# Editing a minibinder against a DUF7668 domain-containing protein

The target is a DUF7668 domain-containing protein from Pseudomonadota.

Target sequence: MLKYCFHITPVSKDSEKQSLIPTAWRGVLTAIVDSIARGECEKLAEIPGVRPIADSKCREIYKNVEDYGVRLVELPEATWNTSACQWMEGYWEVLVDLFSEEEGASDLALNVRVYEAGLDYSFEVRAIYVP

Starting binder: SEKEIKRRARELAEKFIKEFLEELEKRPELSEEEKQELFEKRLEEFLKEHKEEMREAYKIHGKLFLFVMFGPYVDEEKQEVLYRAFRIIKRILQ

Structure prediction before any mutation:
């Protein structure tokens, strides 16, 4: 019983400050990173709620990770302590801190925009870069 | 107050963007890479000129600062321009 009441981060439309990543989005964001780490960026739209991505955008993402010089790993729980989002007018800007085999926590971040889609959310993968 | 700090910083950012876009209109010969380099140079000058005000806003917005301050004023299709500017923000304002 008690363990079910912890650490839920709600969705917030506070444009005045950043927030931690809402718990409701973490599954999709994890799946996005998993696909990119496995070289399956072109299949991101197969994840429910994730918008299609152009092949050229996938190539840019791969290039940025390769230029940084690491191998991405599955998102660990620790990312949720530092990853952030902020409500903009009409969407959230999201930055997810990425982890690597070589460094553990890396300087790379995944940028995603999240939109309301009826009672659910829609996720647009924007880039991976060093913020 | 945090609200006033953010409002003032956004006003300065809007003015910066408008002035930069006017400069680009006078320089149609620039390539896309030259425009990016110019943006980064002007951004560095702007941040140094208004360092205290921008640093206060940076403390409030954290890693989302660049998107919050400049995102609304940059065309949707040109938002990737901001990704290259992040290290300038960190170097000047941290």
């Amino acid at each position: 019983m008690l363990k079910y009441c912890f650490h839920i981060t709600p969705v917030s439309k506070d444009s005045e400050k950043q927030s931690l990543i809402p718990t409701a989005w973490r599954g999709v964001l994890t799946a996005i990173v998993d696909s990119i780490a496995r070289g399956e960026c072109e299949k991101l739209a197969e994840i429910p709620g994730v918008r299609p991505i152009a092949d050229s955008k996938c190539r840019e993402i791969y290039k940025n990770v390769e230029d940084y010089g690491v191998r991405l790993v599955e998102l660990p729980e620790a990312t949720w302590n530092t990853s952030a989002c902020q409500w903009m007018e009409g969407y959230w800007e999201v930055l997810v801190d990425l982890f690597s085999e070589e460094e553990g926590a890396s300087d790379l971040a995944l940028n995603v925009r999240v939109y309301e889609a009826g009672l659910d959310y829609s996720f647009e993968v924007r880039a991976i870069y060093v913020p | 107050s945090e609200k006033e700090i953010k409002r003032r910083a956004r006003e300065l950012a809007e003015k910066f963007i408008k002035e930069f876009l006017e400069e680009l209109e006078k320089r149609p010969e620039l390539s896309e890479e030259e425009k990016q380099e110019l943006f980064e140079k002007r951004l560095e000058e702007f941040l140094k000129e208004h360092k205290e005000e921008m640093r206060e806003a940076y403390k409030i917005h954290g890693k989302l600062f660049l998107f919050v301050m400049f995102g609304p004023y940059v065309d949707e299709e040109k938002q990737e321009v901001l990704y290259r500017a992040f290290r300038i923000i960190k170097r000047i304002l941290q």

Every structure here, and every verdict on whether an edit strengthens, weakens or maintains binding, is computed rather than measured.

## Trial 1: Arg10Ala

Arg10Ala, in the binder's first helix, leaves predicted binding about level with the starting design, which remains the baseline. The starting design has no reliable placement on the target, so the arginine's contacts are unknown. The alanine makes no consistent contact.

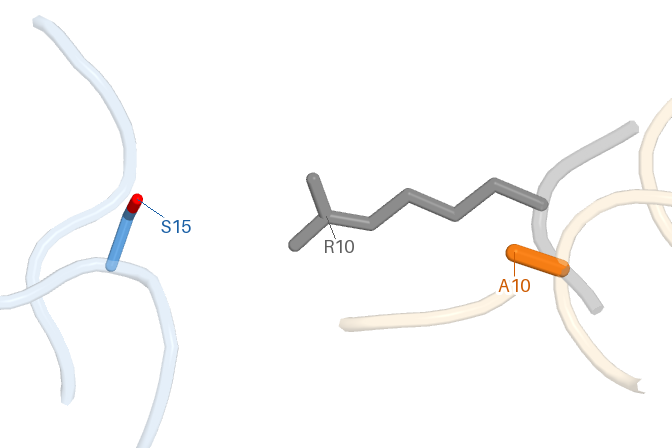
Arg10Ala near target Ser15, with the old side chain in gray, the new one in orange and the target in blue. Here and below, any dashes link polar atoms that lie close in one sampled model; the description keeps to bonds found in a majority of the models.

## Trial 2: Val68Leu

The calculation is indifferent to Val68Leu, in the third helix, and the edit is dropped. The side chain grows by one carbon and stays hydrophobic, but the binder's placement remains uncertain.

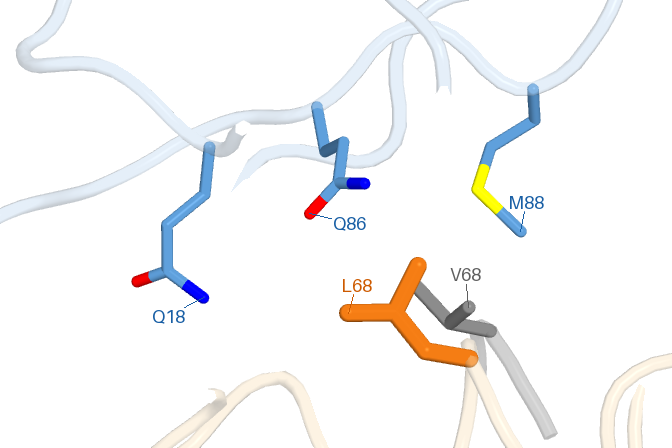
Val68Leu with target Gln18, Gln86 and Met88.

## Trial 3: Leu64Glu

Leu64Glu, also in the third helix, is disfavored by the calculation. Neither version docks reliably, so contacts cannot explain the result, though a negative charge may be a poor substitute for a hydrophobic group here.

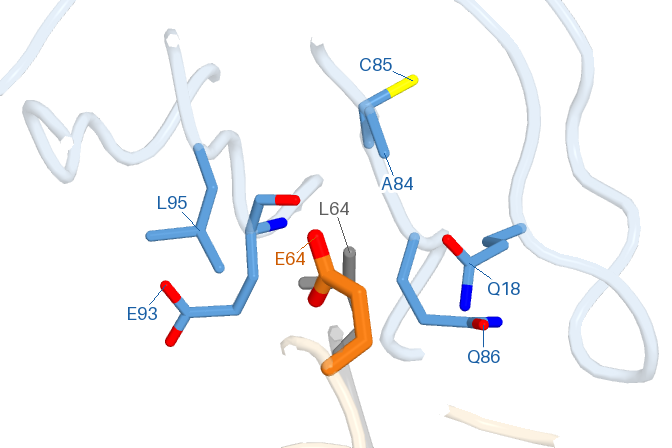
Leu64Glu with target Gln18, Ala84, Glu93 and Leu95.

## Trial 4: Leu64Asn

With Leu64Asn, the design is expected to be a weaker binder than the baseline. There is still no dependable model of the complex, but asparagine is neutral, which suggests that the problem extends beyond charge.

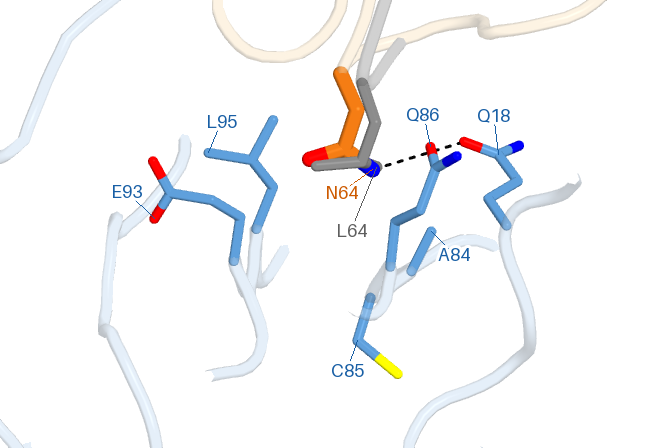
Leu64Asn with target Ala84, Cys85, Gln86 and Leu95.

## Trial 5: Leu64Ser

The calculation also disfavors Leu64Ser. The binding geometry stays unresolved, but small, polar serine gives up most of leucine's nonpolar surface, a plausible cost.

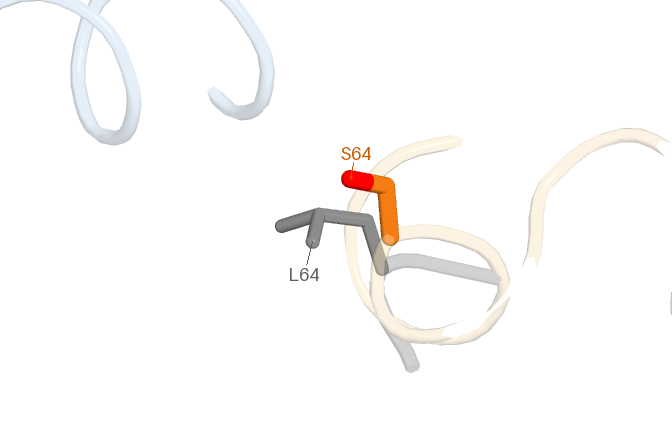
Leu64Ser, with the old binder superimposed on the new pose and no target residue near enough to draw.

## Trial 6: Lys63Thr

Lys63Thr, in the loop before the third helix, is expected to give a weaker binder, so the lysine stays. A long, positive side chain becomes short and neutral. Without trustworthy contacts for either, the cause remains open.

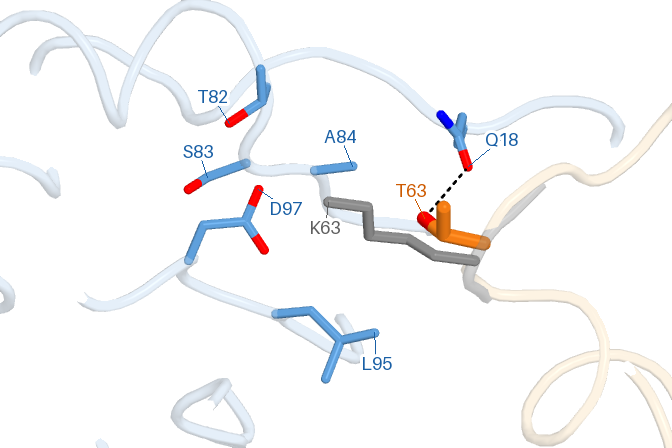
Lys63Thr with target Gln18, Thr82, Leu95 and Asp97.

## Trial 7: Lys90Met

Predicted binding is essentially unchanged by Lys90Met, in the fourth helix, and the edit is not kept. Methionine preserves much of lysine's length without its charge, and the binder still finds no definite position.

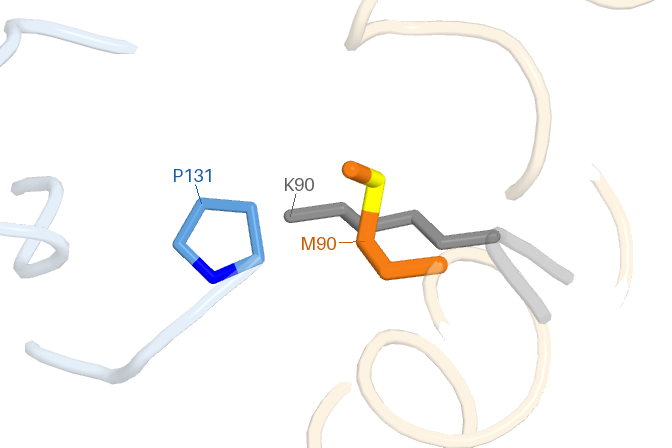
Lys90Met with target Pro131.

## Trial 8: Leu64Lys

Leu64Lys is disfavored relative to the baseline, which is still the starting design. Again there are no reliable contacts to read. Since negative, positive and neutral polar replacements all fall short of leucine, binder position 64 probably needs hydrophobic character.

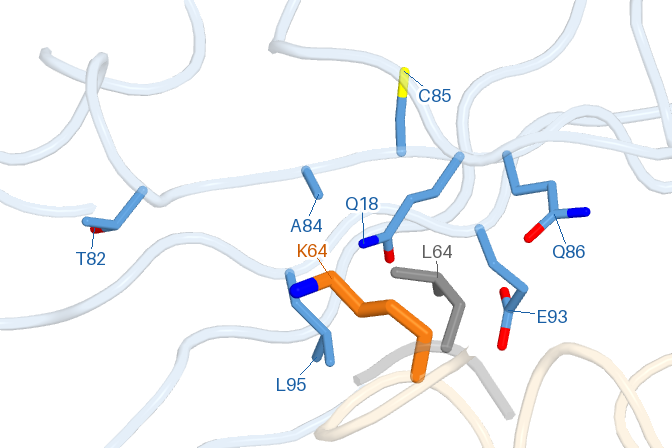
Leu64Lys with target Gln18, Ala84, Glu93 and Leu95.

## Trial 9: Phe86Thr

Phe86Thr, in the fourth helix, is favored by the calculation and becomes the baseline. The binder now has a well-defined placement, with its threonine resting against target Pro131, a loop residue. The smaller side chain may fit where the ring could not, although the phenylalanine's contacts are unknown.

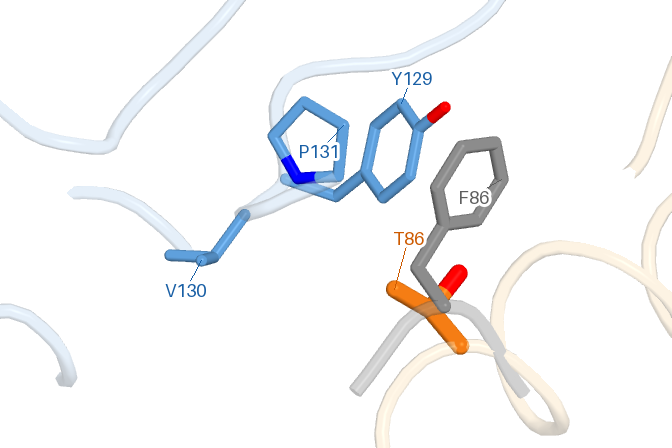
Phe86Thr with target Tyr129, Val130 and Pro131.

## Trial 10: Leu64Phe

Adding Leu64Phe is expected to make a much stronger binder, and the baseline becomes Leu64Phe+Phe86Thr. Leucine lies against target Gln18 and the strand residues Ala84, Cys85 and Leu95. Phenylalanine keeps these partners and also reaches target Gln86 and Glu93, suggesting that a broad, flat ring covers the strand surface more fully.

The binder also shifts. Its Asp75 gains a salt bridge with target Arg113, its His61 backbone a hydrogen bond to target Gln18, and its Gln79 one to the backbone of target Lys57. Binder Lys63 loses a hydrogen bond to the backbone of target Thr82, while binder Glu76 leaves both a salt bridge with target Arg126 and a like-charge encounter with target Glu124. Some of the gain may come from this rearrangement.

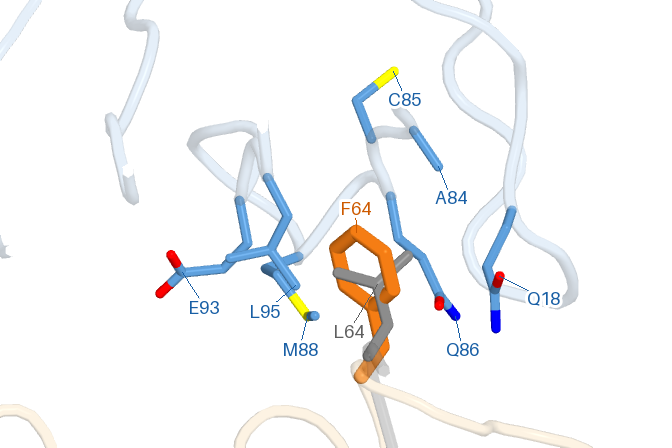
Leu64Phe with target Gln18, Ala84, Cys85, Gln86, Glu93 and Leu95.

## Trial 11: Leu82Ser

Leu82Ser, in the fourth helix, is neither favored nor disfavored, so the baseline stands. Leucine leans on target Tyr129, whereas serine has no lasting partner. The hydrogen bond from binder Gln79 to the backbone of target Lys57 also disappears. Both contacts appear dispensable in this setting.

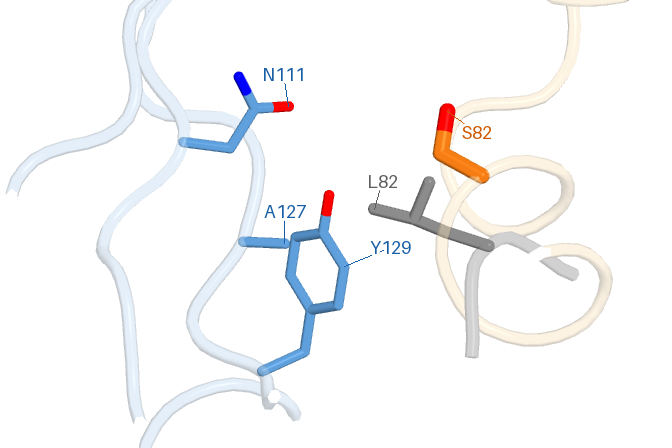
Leu82Ser with target Asn111, Ala127 and Tyr129.

## Trial 12: Lys90Leu

The Lys90Leu variant is expected to be a weaker binder and is set aside. Lysine lies along target Pro131 and hydrogen-bonds to its backbone. Leucine's side chain cannot form that bond and only grazes the proline. The lost contacts may explain the cost. Methionine also lacks the bonding group, but its neutral result comes from a binder with no settled position.

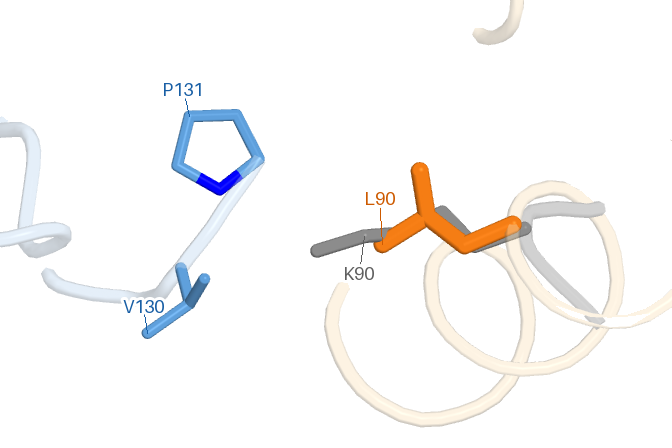
Lys90Leu with target Val130 and Pro131.

## Trial 13: Phe67Arg

The calculation strongly disfavors Phe67Arg, in the third helix, so phenylalanine stays. The ring sits against target strand residues Glu93 and Leu95. Arginine keeps the Glu93 contact and hydrogen-bonds to target Asn111, but loses Leu95 and brings its positive charge near target Arg126. Lost hydrophobic packing and repulsion probably outweigh the new bond.

Elsewhere, binder Lys63 regains its hydrogen bond to the backbone of target Thr82, and binder Gln79 loses its bond to target Lys57.

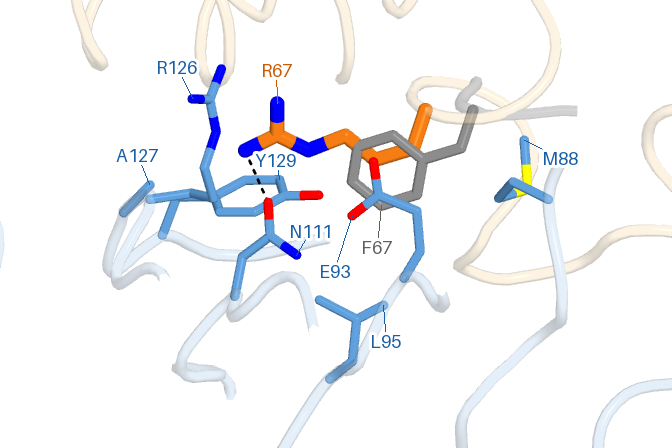
Phe67Arg with target Glu93, Leu95, Asn111 and Arg126.

## Trial 14: Phe64Ile

Phe64Ile is expected to yield a far weaker binder and is discarded. The ring's broad contact with the target strands gives way to a complex that cannot be modelled reliably. Hydrophobicity alone seems insufficient. Isoleucine is the same size as leucine, which permits a defined placement alongside binder Thr86, so branching next to the backbone may fit poorly here.

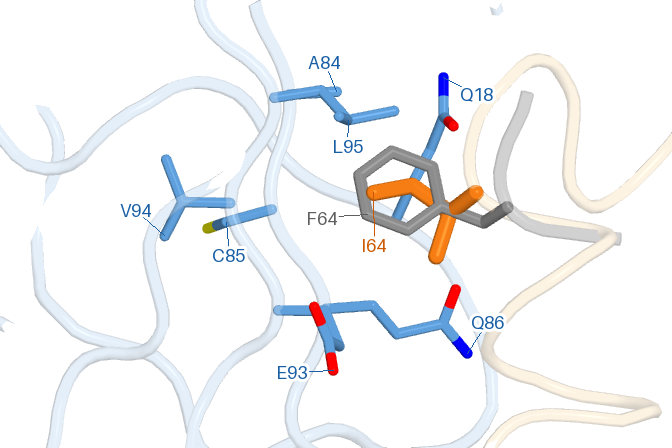
Phe64Ile with target Gln18, Ala84, Cys85, Gln86, Glu93 and Leu95.

## Trial 15: Tyr83Leu

Tyr83Leu, in the fourth helix, is favored by the calculation and joins the baseline. The binder's tyrosine has no persistent contact with the target, while leucine settles against Tyr129 on a target strand. A compact nonpolar side chain seems better able to meet that aromatic ring.

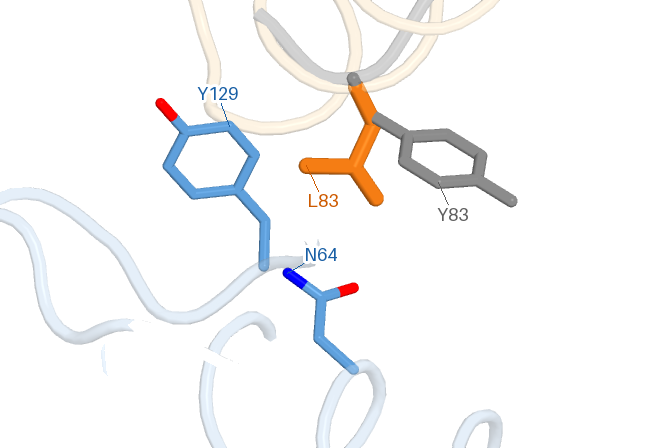
Tyr83Leu with target Asn64 and Tyr129.

## Trial 16: Leu83Asn

Against this new baseline, Leu83Asn is expected to produce a weaker binder, so leucine is retained. Asparagine trades the packing against target Tyr129 for a hydrogen bond to Asn64, in a target helix. Binder Thr86 also loses touch with Tyr129. Binder Gln79 gives up hydrogen bonds to target Asn64 and the Lys57 backbone, instead resting against Asn64 and bonding to the backbone of target Ile128. The new contacts apparently do not repay those lost, notably the nonpolar cover on Tyr129.

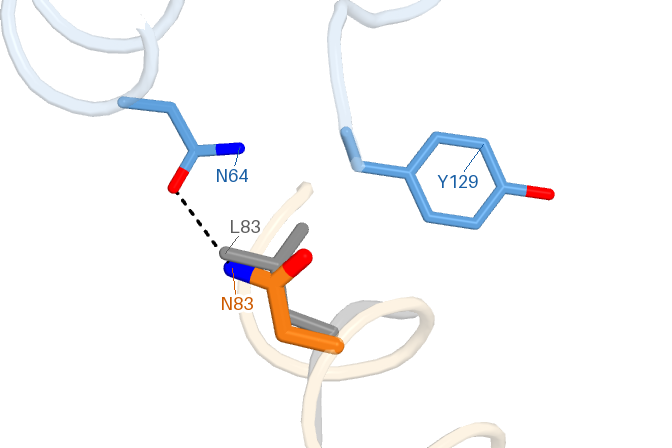
Leu83Asn with target Asn64 and Tyr129.

## The final design: Leu64Phe+Tyr83Leu+Phe86Thr

The best design carries Leu64Phe+Tyr83Leu+Phe86Thr. It is expected to be a much stronger binder than the starting design, and its interface is predicted with confidence.

Final sequence: SEKEIKRRARELAEKFIKEFLEELEKRPELSEEEKQELFEKRLEEFLKEHKEEMREAYKIHGKFFLFVMFGPYVDEEKQEVLLRATRIIKRILQ

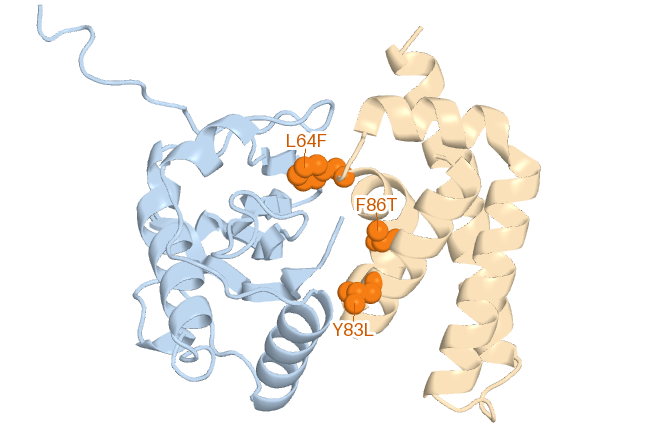
The whole final complex, with the target in pale blue, the binder in pale orange and the side chains that differ from the start as orange spheres.

## What this target wants from a binder

On the binder's third helix, the predictions favor phenylalanine at positions 64 and 67, covering the target strands around Glu93 and Leu95. On the fourth helix, they favor compact side chains over the original aromatic ones: nonpolar Leu83 against target Tyr129, and Thr86 against target Tyr129 and Pro131. Binder Lys90 adds a hydrogen bond to the backbone of that proline, while binder position 82 tolerates serine.

Polar contacts complete the modelled interface. Binder Lys6, Lys63 and Asp75 form salt bridges with target Glu16, Asp97 and Arg113, respectively, and binder His61 and Gln79 supply hydrogen bonds. Of these binder positions, only 63 is tested, with lysine preferred to threonine in the starting design.

The predictions argue against polar or charged residues or isoleucine at binder position 64, arginine at 67, asparagine at 83 and leucine at 90. At both 67 and 83, they favor keeping hydrophobic packing over exchanging it for a new hydrogen bond.